# Designing a nanobody against a LytTR family regulator

The target was a LytTR family transcriptional regulator from Erysipelothrix, possibly a single domain of it: MMRIELHSDLDENEIKEKLKSAEIVSEGDYLLIPKNNRFKVYDTEGLIFINLEDIAYVEAFDKIVTVYTEHKHYVSLIKLYEYEDEADYFIRISKSVVVNKHHIQEIRPSLNMKFKLVVNDTLLEVNRTYYYEFKAHIGI

The starting binder was this nanobody: DVQLQASGGGSVQAGGSLRLSCVASQNDLKIKAAGWYRQVPGSQRERVALIKNDETLYAGSVEGRFTISRDNAKNSIYLQMNNLKPEDSAVYYCRALFDGGYWGQGTQVTVSS

The two are predicted to dock like this:
């Protein structure tokens, strides 16, 4: 019988019903990870696997690339520009910020061909350089 | 752990003003962004105002009447509410973003017609 550890995002009762031939344990020979929970980042405790789609925005500041989810932030393993290739929903909005369009809560036009975005209950800005590209991505 | 204490609520006649304050317990952490939210029982919590650096954003229903501000030296967030209307009556909550997001306990605002 396979001895399987579950990633914390998996529902143990749901998996036990689906994997009747396996034993769910705290220390086992195999680790079951959700397929969509494979993007690698760092926090203070080491390597963390997260769902790419849960990333709300990414910010580069002082040579550090920080990944923000709804509740937490992490240190990125890749450079800011590489996020544009990771999924179609990542949009560059400035020299220092890439946003996940699925996490935009509100979009407001601003003076001088800019947008204000509400993401994770904070404000991001689409700079003039990225204005038309952003409009095309969003379809506005 | 950061604690946010909100105050300044109360009862006021329509057309009046109130100033809400929210003080963070830990002075060595800088507030990256902040906001005020409100909730009427039975309804979802509504975002009233956001501030990040010098940029602000307001709900349409309060724009021109409410002003969010902050004082980093005092680790405080404020909401000046002018020309209050009965529909502004709610429990008001502050939120501050440091490394994570923290909520204050609510302060009741009641506006009589």
């Amino acid at each position: 019988m396979m001895r399987i550890e579950l990633h914390s995002d998996l529902d143990e009762n749901e998996i036990k019903e689906k994997l009747k031939s396996a034993e769910i344990v705290s220390e086992g020979d195999y680790l079951l990870i959700p397929k969509n929970n494979r993007f690698k980042v760092y926090d203070t405790e080491g390597l963390i696997f997260i769902n790419l789609e849960d990333i709300a925005y990414v910010e580069a500041f002082d040579k550090i690339v920080t990944v923000y989810t709804e509740h937490k932030h992490y240190v990125s393993l890749i450079k800011l520009y590489e996020y544009e290739d990771e999924a179609d929903y990542f949009i560059r909005i400035s020299k220092s910020v890439v946003v996940n369009k699925h996490h935009i809560q509100e979009i407001r036009p601003s003076l001088n061909m800019k947008f204000k975005l509400v993401v994770n209950d904070t404000l991001l800005e689409v700079n003039r350089t990225y204005y038309y590209e952003f409009k095309a991505h969003i379809g506005i | 752990d950061v604690q946010l204490q909100a105050s300044g609520g109360g009862s006021v006649q329509a057309g009046g003003s109130l100033r809400l304050s929210c003080v963070a317990s830990q002075n060595d952490l800088k507030i990256k962004a902040a906001g005020w939210y409100r909730q009427v029982p039975g309804s979802q919590r509504e975002r009233v105002a956001l501030i990040k650096n010098d940029e602000t954003l307001y709900a349409g229903s309060v724009e021109g009447r409410f002003t969010i501000s902050r004082d980093n030296a005092k680790n405080s967030i404020y909401l000046q509410m002018n020309n209050l209307k009965p529909e502004d009556s709610a429990v008001y909550y502050c939120r501050a973003l440091f490394d994570g997001g923290y909520w204050g306990q609510g302060t009741q605002v009641t506006v009589s017609s």

The site lay mainly on the target's strands, where hydrophobic Val118 and Leu123 sat among charged side chains, with Asp121 in a loop. The nanobody met it with CDR2, CDR3 and two framework residues: Tyr37 hydrogen-bonded to target Asp121, and Arg47 formed salt bridges with target Glu106 and Asp121.

All structures were predicted, and each effect came from comparing computed interfaces, without measurement. Each design was built on the best so far, called the reference. Numbering runs sequentially along each chain rather than following an antibody scheme, and every changed residue is the nanobody's.

## Design 1

Glutamine went in place of Leu50, serine in place of Lys52 and lysine in place of Leu97. In CDR2, Leu50 had rested on target Val118 and Asp121, and Lys52 had lain against target Leu123, hydrogen-bonding to its backbone. Leu97, in CDR3, had touched target Thr122.

Following these changes, the target was predicted to be bound far worse than by the reference. No reliable complex emerged, perhaps because so much nonpolar contact was surrendered at once.

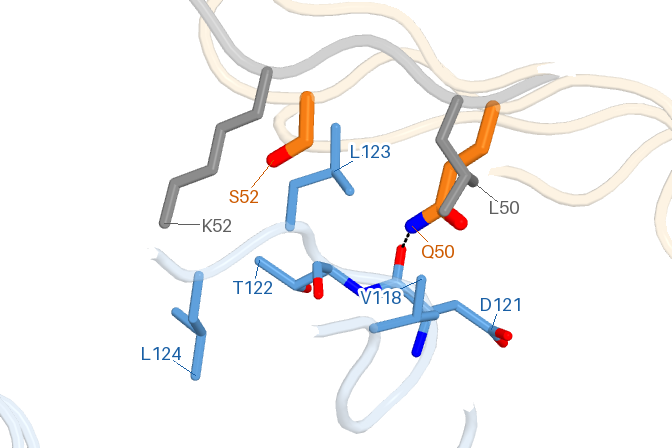
Glutamine in place of Leu50 and serine in place of Lys52 near target Val118, Asp121 and Leu123, with old side chains gray, new ones orange and target residues blue. In every panel, a dashed line is a polar contact in that particular model; the discussion ignores those that don't recur across predictions.

## Design 2

CDR3 received tyrosine in place of Leu97, which had touched target Thr122, and arginine in place of Gly100, which had no stable partner.

The substitutions reduced predicted affinity. The binder's placement became uncertain, leaving no contacts to explain the loss.

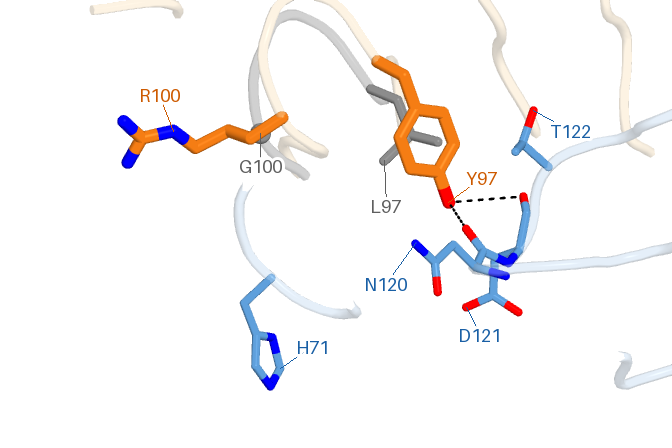
Tyrosine in place of Leu97 and arginine in place of Gly100, with target His71, Asp121 and Thr122.

## Design 3

This design had phenylalanine in place of Leu50, valine in place of Leu57 and glutamate in place of Asp99. The two CDR2 leucines had shared target Val118, with Leu57 also reaching target Arg108 and Leu123. Asp99, in CDR3, had met target His73 through packing and a backbone hydrogen bond.

Once these were introduced, the nanobody became a far weaker binder in the model, with no dependable docking. Both leucine replacements were hydrophobic, so shape may have mattered as well.

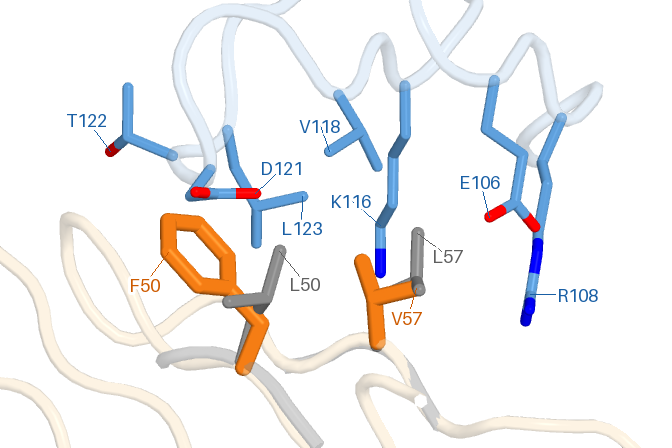
Phenylalanine in place of Leu50 and valine in place of Leu57, with target Arg108, Val118 and Leu123.

## Design 4

Leucine went in place of Lys32, a CDR1 residue that had grazed target Tyr68. Proline in place of Leu57 and valine in place of Leu97 altered the contacts with the target's Val118 patch and Thr122, respectively.

Relative to the reference, computed binding deteriorated sharply, and the complex could not be placed reliably. Proline might have distorted the backbone beside binder Thr56 and Tyr58, which made backbone hydrogen bonds to target Lys116 and Arg108.

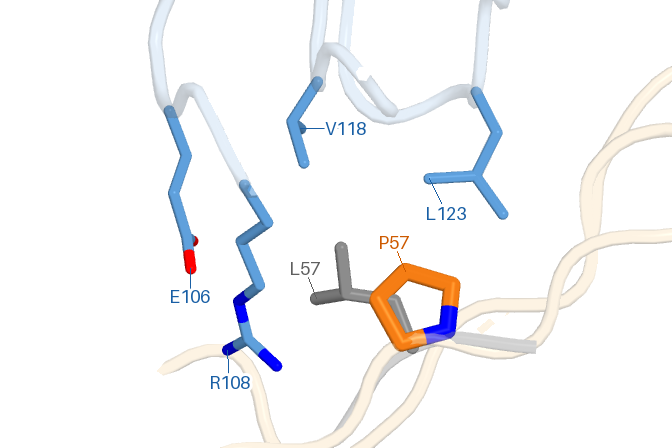
Proline in place of Leu57, with target Arg108, Val118 and Leu123.

## Design 5

The changes were glycine in place of Lys52, aspartate in place of Glu55 and aspartate in place of Leu97. Lys52 and Leu97 had contacted target Leu123 and Thr122, while Glu55, in CDR2, had sat near the like-charged target Glu125.

In silico, the combination left affinity about the same. Gly52 and Asp97 scarcely reached the target. Asp55 remained near Glu125 but formed a salt bridge with target Lys116, and binder Lys32 and Ala33 settled against target Tyr68 and Thr122. Gains and losses probably cancelled, and the starting design remained the reference.

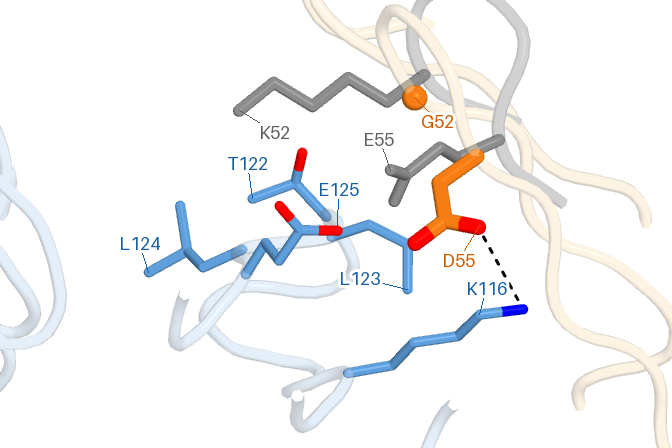
Aspartate in place of Glu55 and glycine in place of Lys52, with target Lys116, Leu123 and Glu125.

## Design 6

CDR2 took leucine in place of Glu55, phenylalanine in place of Leu57 and proline in place of Tyr58. The old residues had, in order, neighboured target Glu125, covered the target's Val118 patch and made a backbone hydrogen bond to target Arg108.

With these changes, the target was expected to be bound far worse. No trustworthy structure resulted. Proline lacks an amide hydrogen and may have disrupted the backbone bonding, though no change was isolated.

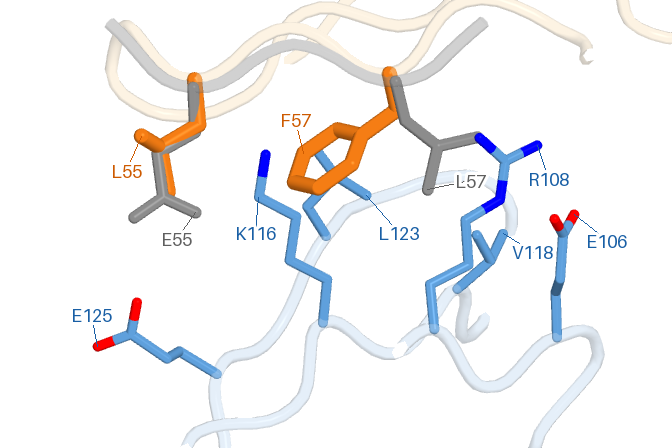
Phenylalanine in place of Leu57 and leucine in place of Glu55, with target Arg108, Leu123 and Glu125.

## Design 7

Isoleucine went in place of Ala33, valine in place of Leu50 and valine in place of Thr56. Ala33, in CDR1, had brushed target Thr122, Leu50 had rested on target Val118 and Asp121, and Thr56 had made a backbone hydrogen bond to target Lys116.

These substitutions greatly reduced modelled affinity and left the docking unresolved. Isoleucine may have crowded its position, or the shorter Val50 may have left a gap.

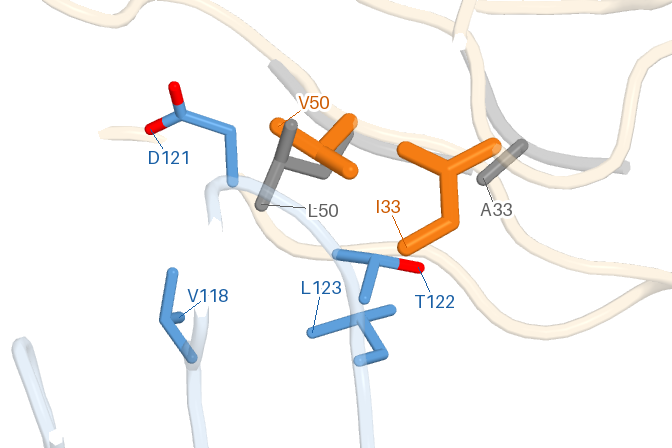
Valine in place of Leu50 and isoleucine in place of Ala33, with target Val118, Asp121 and Thr122.

## Design 8

This design had leucine in place of Glu55, proline in place of Leu97 and arginine in place of Gly100. Glu55 had neighboured target Glu125, Leu97 had touched target Thr122, and Gly100 had lacked a partner.

Once altered, the nanobody became a tighter binder by prediction, and the new reference. Leu55 lay against target Leu123 and Glu125, and Pro97 against target Asp121 and Thr122. Arg100 made no lasting contact, and binder Tyr37 lost its hydrogen bond to target Asp121. Trading charge repulsion for packing at position 55 plausibly helped, although it had not rescued design 6.

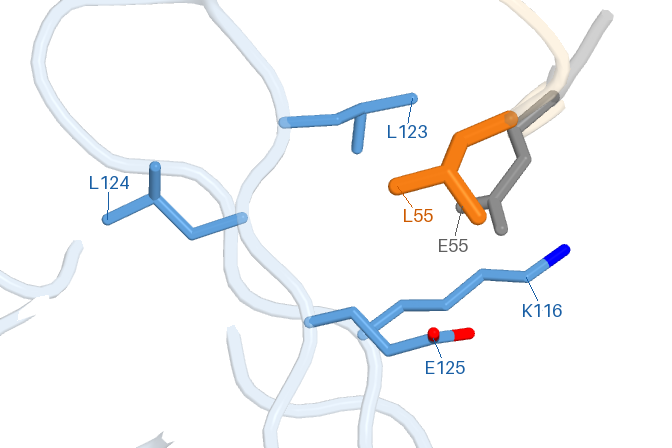
Leucine in place of Glu55, with target Lys116, Leu123 and Glu125.

## Design 9

Histidine went in place of Leu57, which had covered target Arg108, Val118 and Leu123, and leucine in place of Pro97, which had met target Asp121 and Thr122.

Against the reference, predicted binding fell steeply, with no credible complex. The starting design had docked with Leu97, so the likelier cause was polar histidine on the hydrophobic patch.

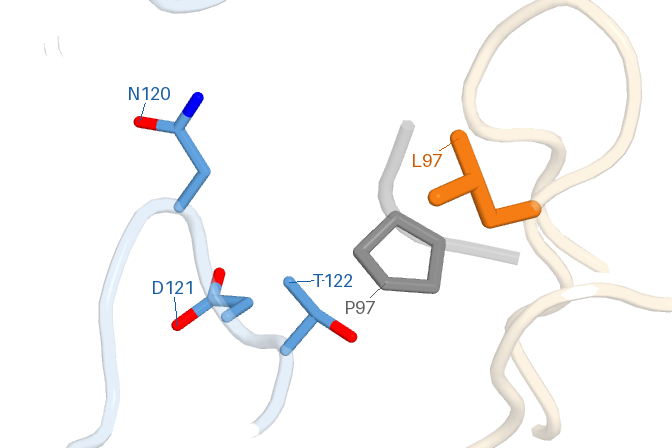
Leucine in place of Pro97, with target Asn120, Asp121 and Thr122.

## Design 10

The changes were isoleucine in place of Lys32, by now without a stable contact, and tyrosine in place of Pro97, which had rested on target Asp121 and Thr122.

In silico, the pair raised affinity greatly, and this design became the reference. Tyr97 packed against target His73 and hydrogen-bonded to it, while Ile32 grazed target Tyr68 and His73. Binder Tyr37 regained its bond to target Asp121, Leu55 reached target Leu124, and Lys52 exchanged its backbone bond for a salt bridge with target Glu59. Tyr97 had fared badly in design 2, so its value apparently depended on context, perhaps on Ile32 or Leu55.

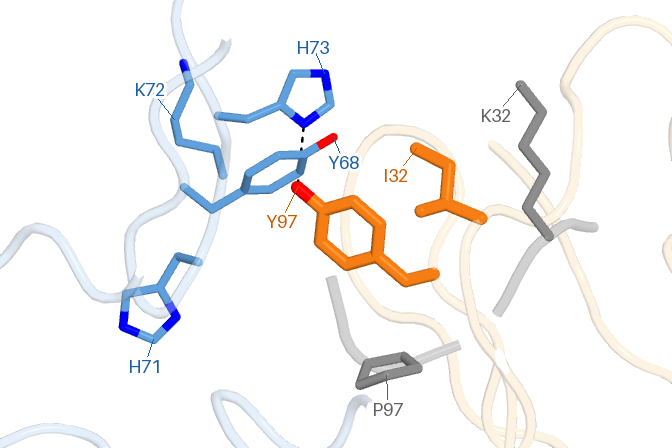
Tyrosine in place of Pro97 and isoleucine in place of Lys32, with target Tyr68 and His73.

## Design 11

Arginine went in place of Lys52, the partner of target Glu59 and Leu123, and aspartate in place of Tyr97, the partner of target His73.

Following these changes, the target was predicted to be held less well. Arg52 kept lysine's contacts, but Asp97 found no steady partner and binder Leu55 left target Leu124. Losing the tyrosine's contacts was the likelier cause.

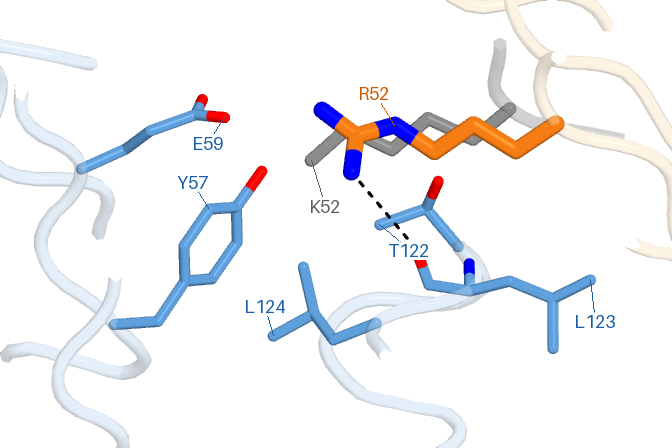
Arginine in place of Lys52, with target Glu59 and Leu123.

## Design 12

This design had arginine in place of Leu57, then touching target Arg108, Lys116, Val118 and Leu123, and asparagine in place of Asp99, which had skimmed target His71, Lys72 and His73.

The substitutions sharply reduced expected affinity, and no convincing arrangement was found. Arginine would have brought positive charge onto a hydrophobic patch flanked by basic residues, a probable mismatch.

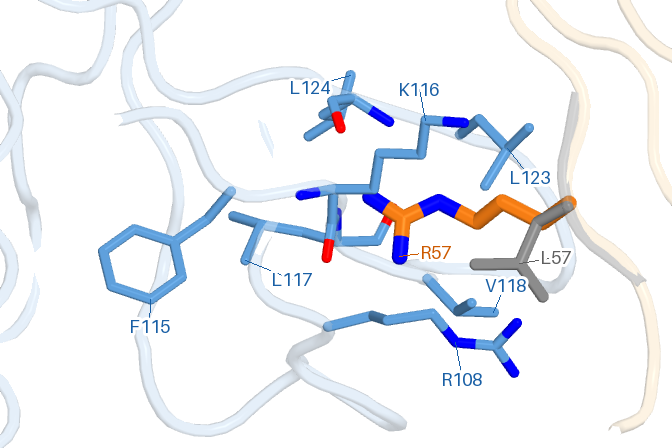
Arginine in place of Leu57, with target Arg108, Lys116, Val118 and Leu123.

## Design 13

Serine went in place of Ala33, glycine in place of Lys52 and glutamate in place of Arg100. Ala33 and Arg100 had only brushed target Thr122 and His71, whereas Lys52 had engaged target Glu59 and Leu123.

Once these were introduced, the nanobody became a much weaker binder in the model. Ser33 packed on Thr122 and Glu100 still grazed His71, but Gly52 lost the salt bridge and most of the packing. Binder Leu55, Leu57 and Glu63 also lost contacts. Glycine had been tolerated in design 5, perhaps because there was then no Glu59 bridge to lose.

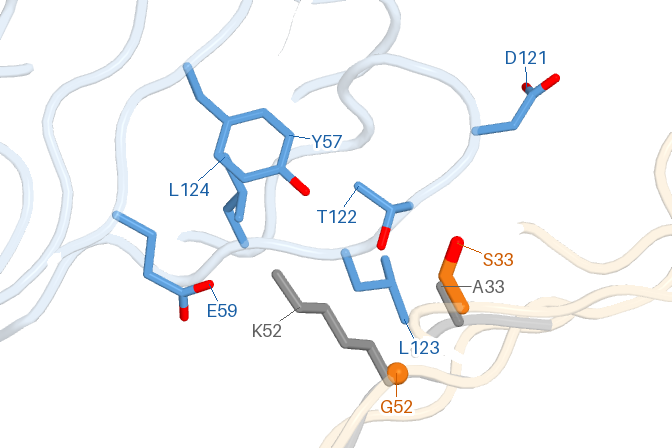
Glycine in place of Lys52 and serine in place of Ala33, with target Glu59, Thr122 and Leu123.

## Design 14

The changes were serine in place of Ala33, which had lightly touched target Thr122, and aspartate in place of Gly101, a CDR3 residue without a steady partner.

Relative to the reference, computed binding improved, and both changes were kept. Ser33 hydrogen-bonded to Thr122, and binder Arg95 gained packing and a backbone hydrogen bond with target Asp121. These apparently outweighed the lost contacts of binder Leu57 with target Lys116 and binder Glu63 with target Arg108. Asp101 made no lasting contact, but an indirect contribution could not be excluded.

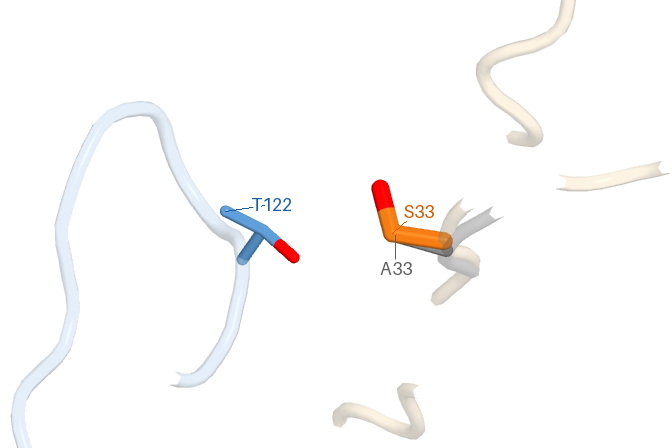
Serine in place of Ala33, with target Thr122.

## Design 15

Methionine went in place of Leu55, which had lain along target Leu123, Leu124 and Glu125, and phenylalanine in place of Tyr97. The tyrosine had packed on target Tyr68, Lys72 and His73, hydrogen-bonding to the histidine's side chain and backbone.

In silico, the pair lowered affinity. Met55 kept leucine's partners, while Phe97 still touched Tyr68 and His73 but lost Lys72 and the hydrogen bonds. The missing hydroxyl was the probable cause.

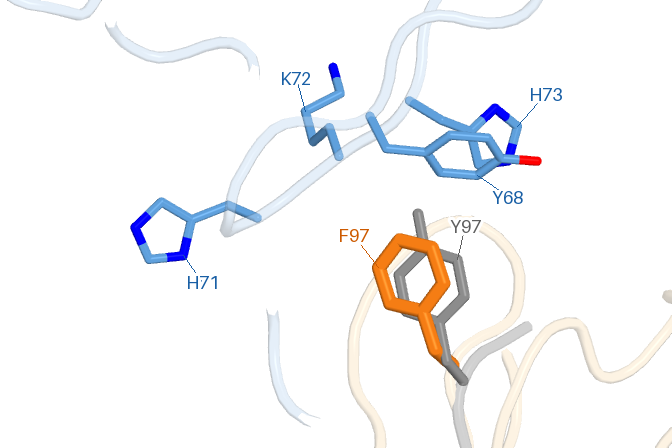
Phenylalanine in place of Tyr97, with target Tyr68, Lys72 and His73.

## What the target wanted

Design 14 was the best overall, with a confidently modelled interface and far better predicted binding than the start. It carried Ile32, Ser33, Leu55, Tyr97, Arg100 and Asp101: DVQLQASGGGSVQAGGSLRLSCVASQNDLKIISAGWYRQVPGSQRERVALIKNDLTLYAGSVEGRFTISRDNAKNSIYLQMNNLKPEDSAVYYCRAYFDRDYWGQGTQVTVSS

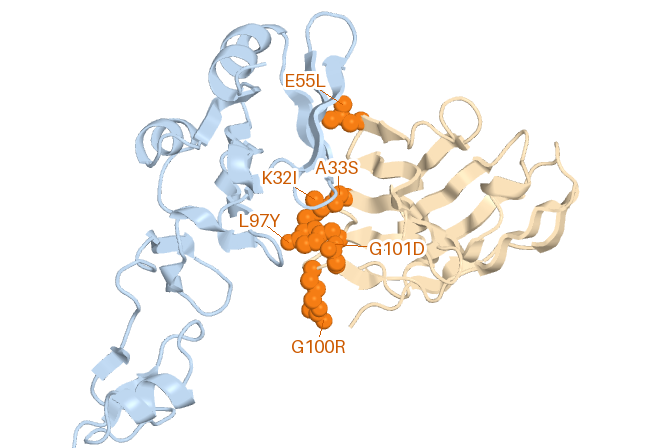
The final complex, with the target pale blue, the binder pale orange and side chains that differ from the start as orange spheres.

The predictions favored CDR2 leucines at positions 50, 55 and 57 over the target surface around Val118 and Leu123, and a positive side chain at binder position 52 for target Glu59. Binder Tyr37, Arg47 and Arg95 surrounded target Asp121, while Thr56 and Tyr58 supplied backbone hydrogen bonds. The best model also had a small hydroxyl side chain at binder position 33 for target Thr122 and, alongside Ile32, both ring and hydroxyl at position 97 for target His73.

The predictions argued against replacing binder Leu50 or Leu57, even with other hydrophobic residues, although neither was ever changed alone. They also disfavored an acid facing target Glu125, and stripping the Lys52 or Tyr97 side chain once it had found its polar partner.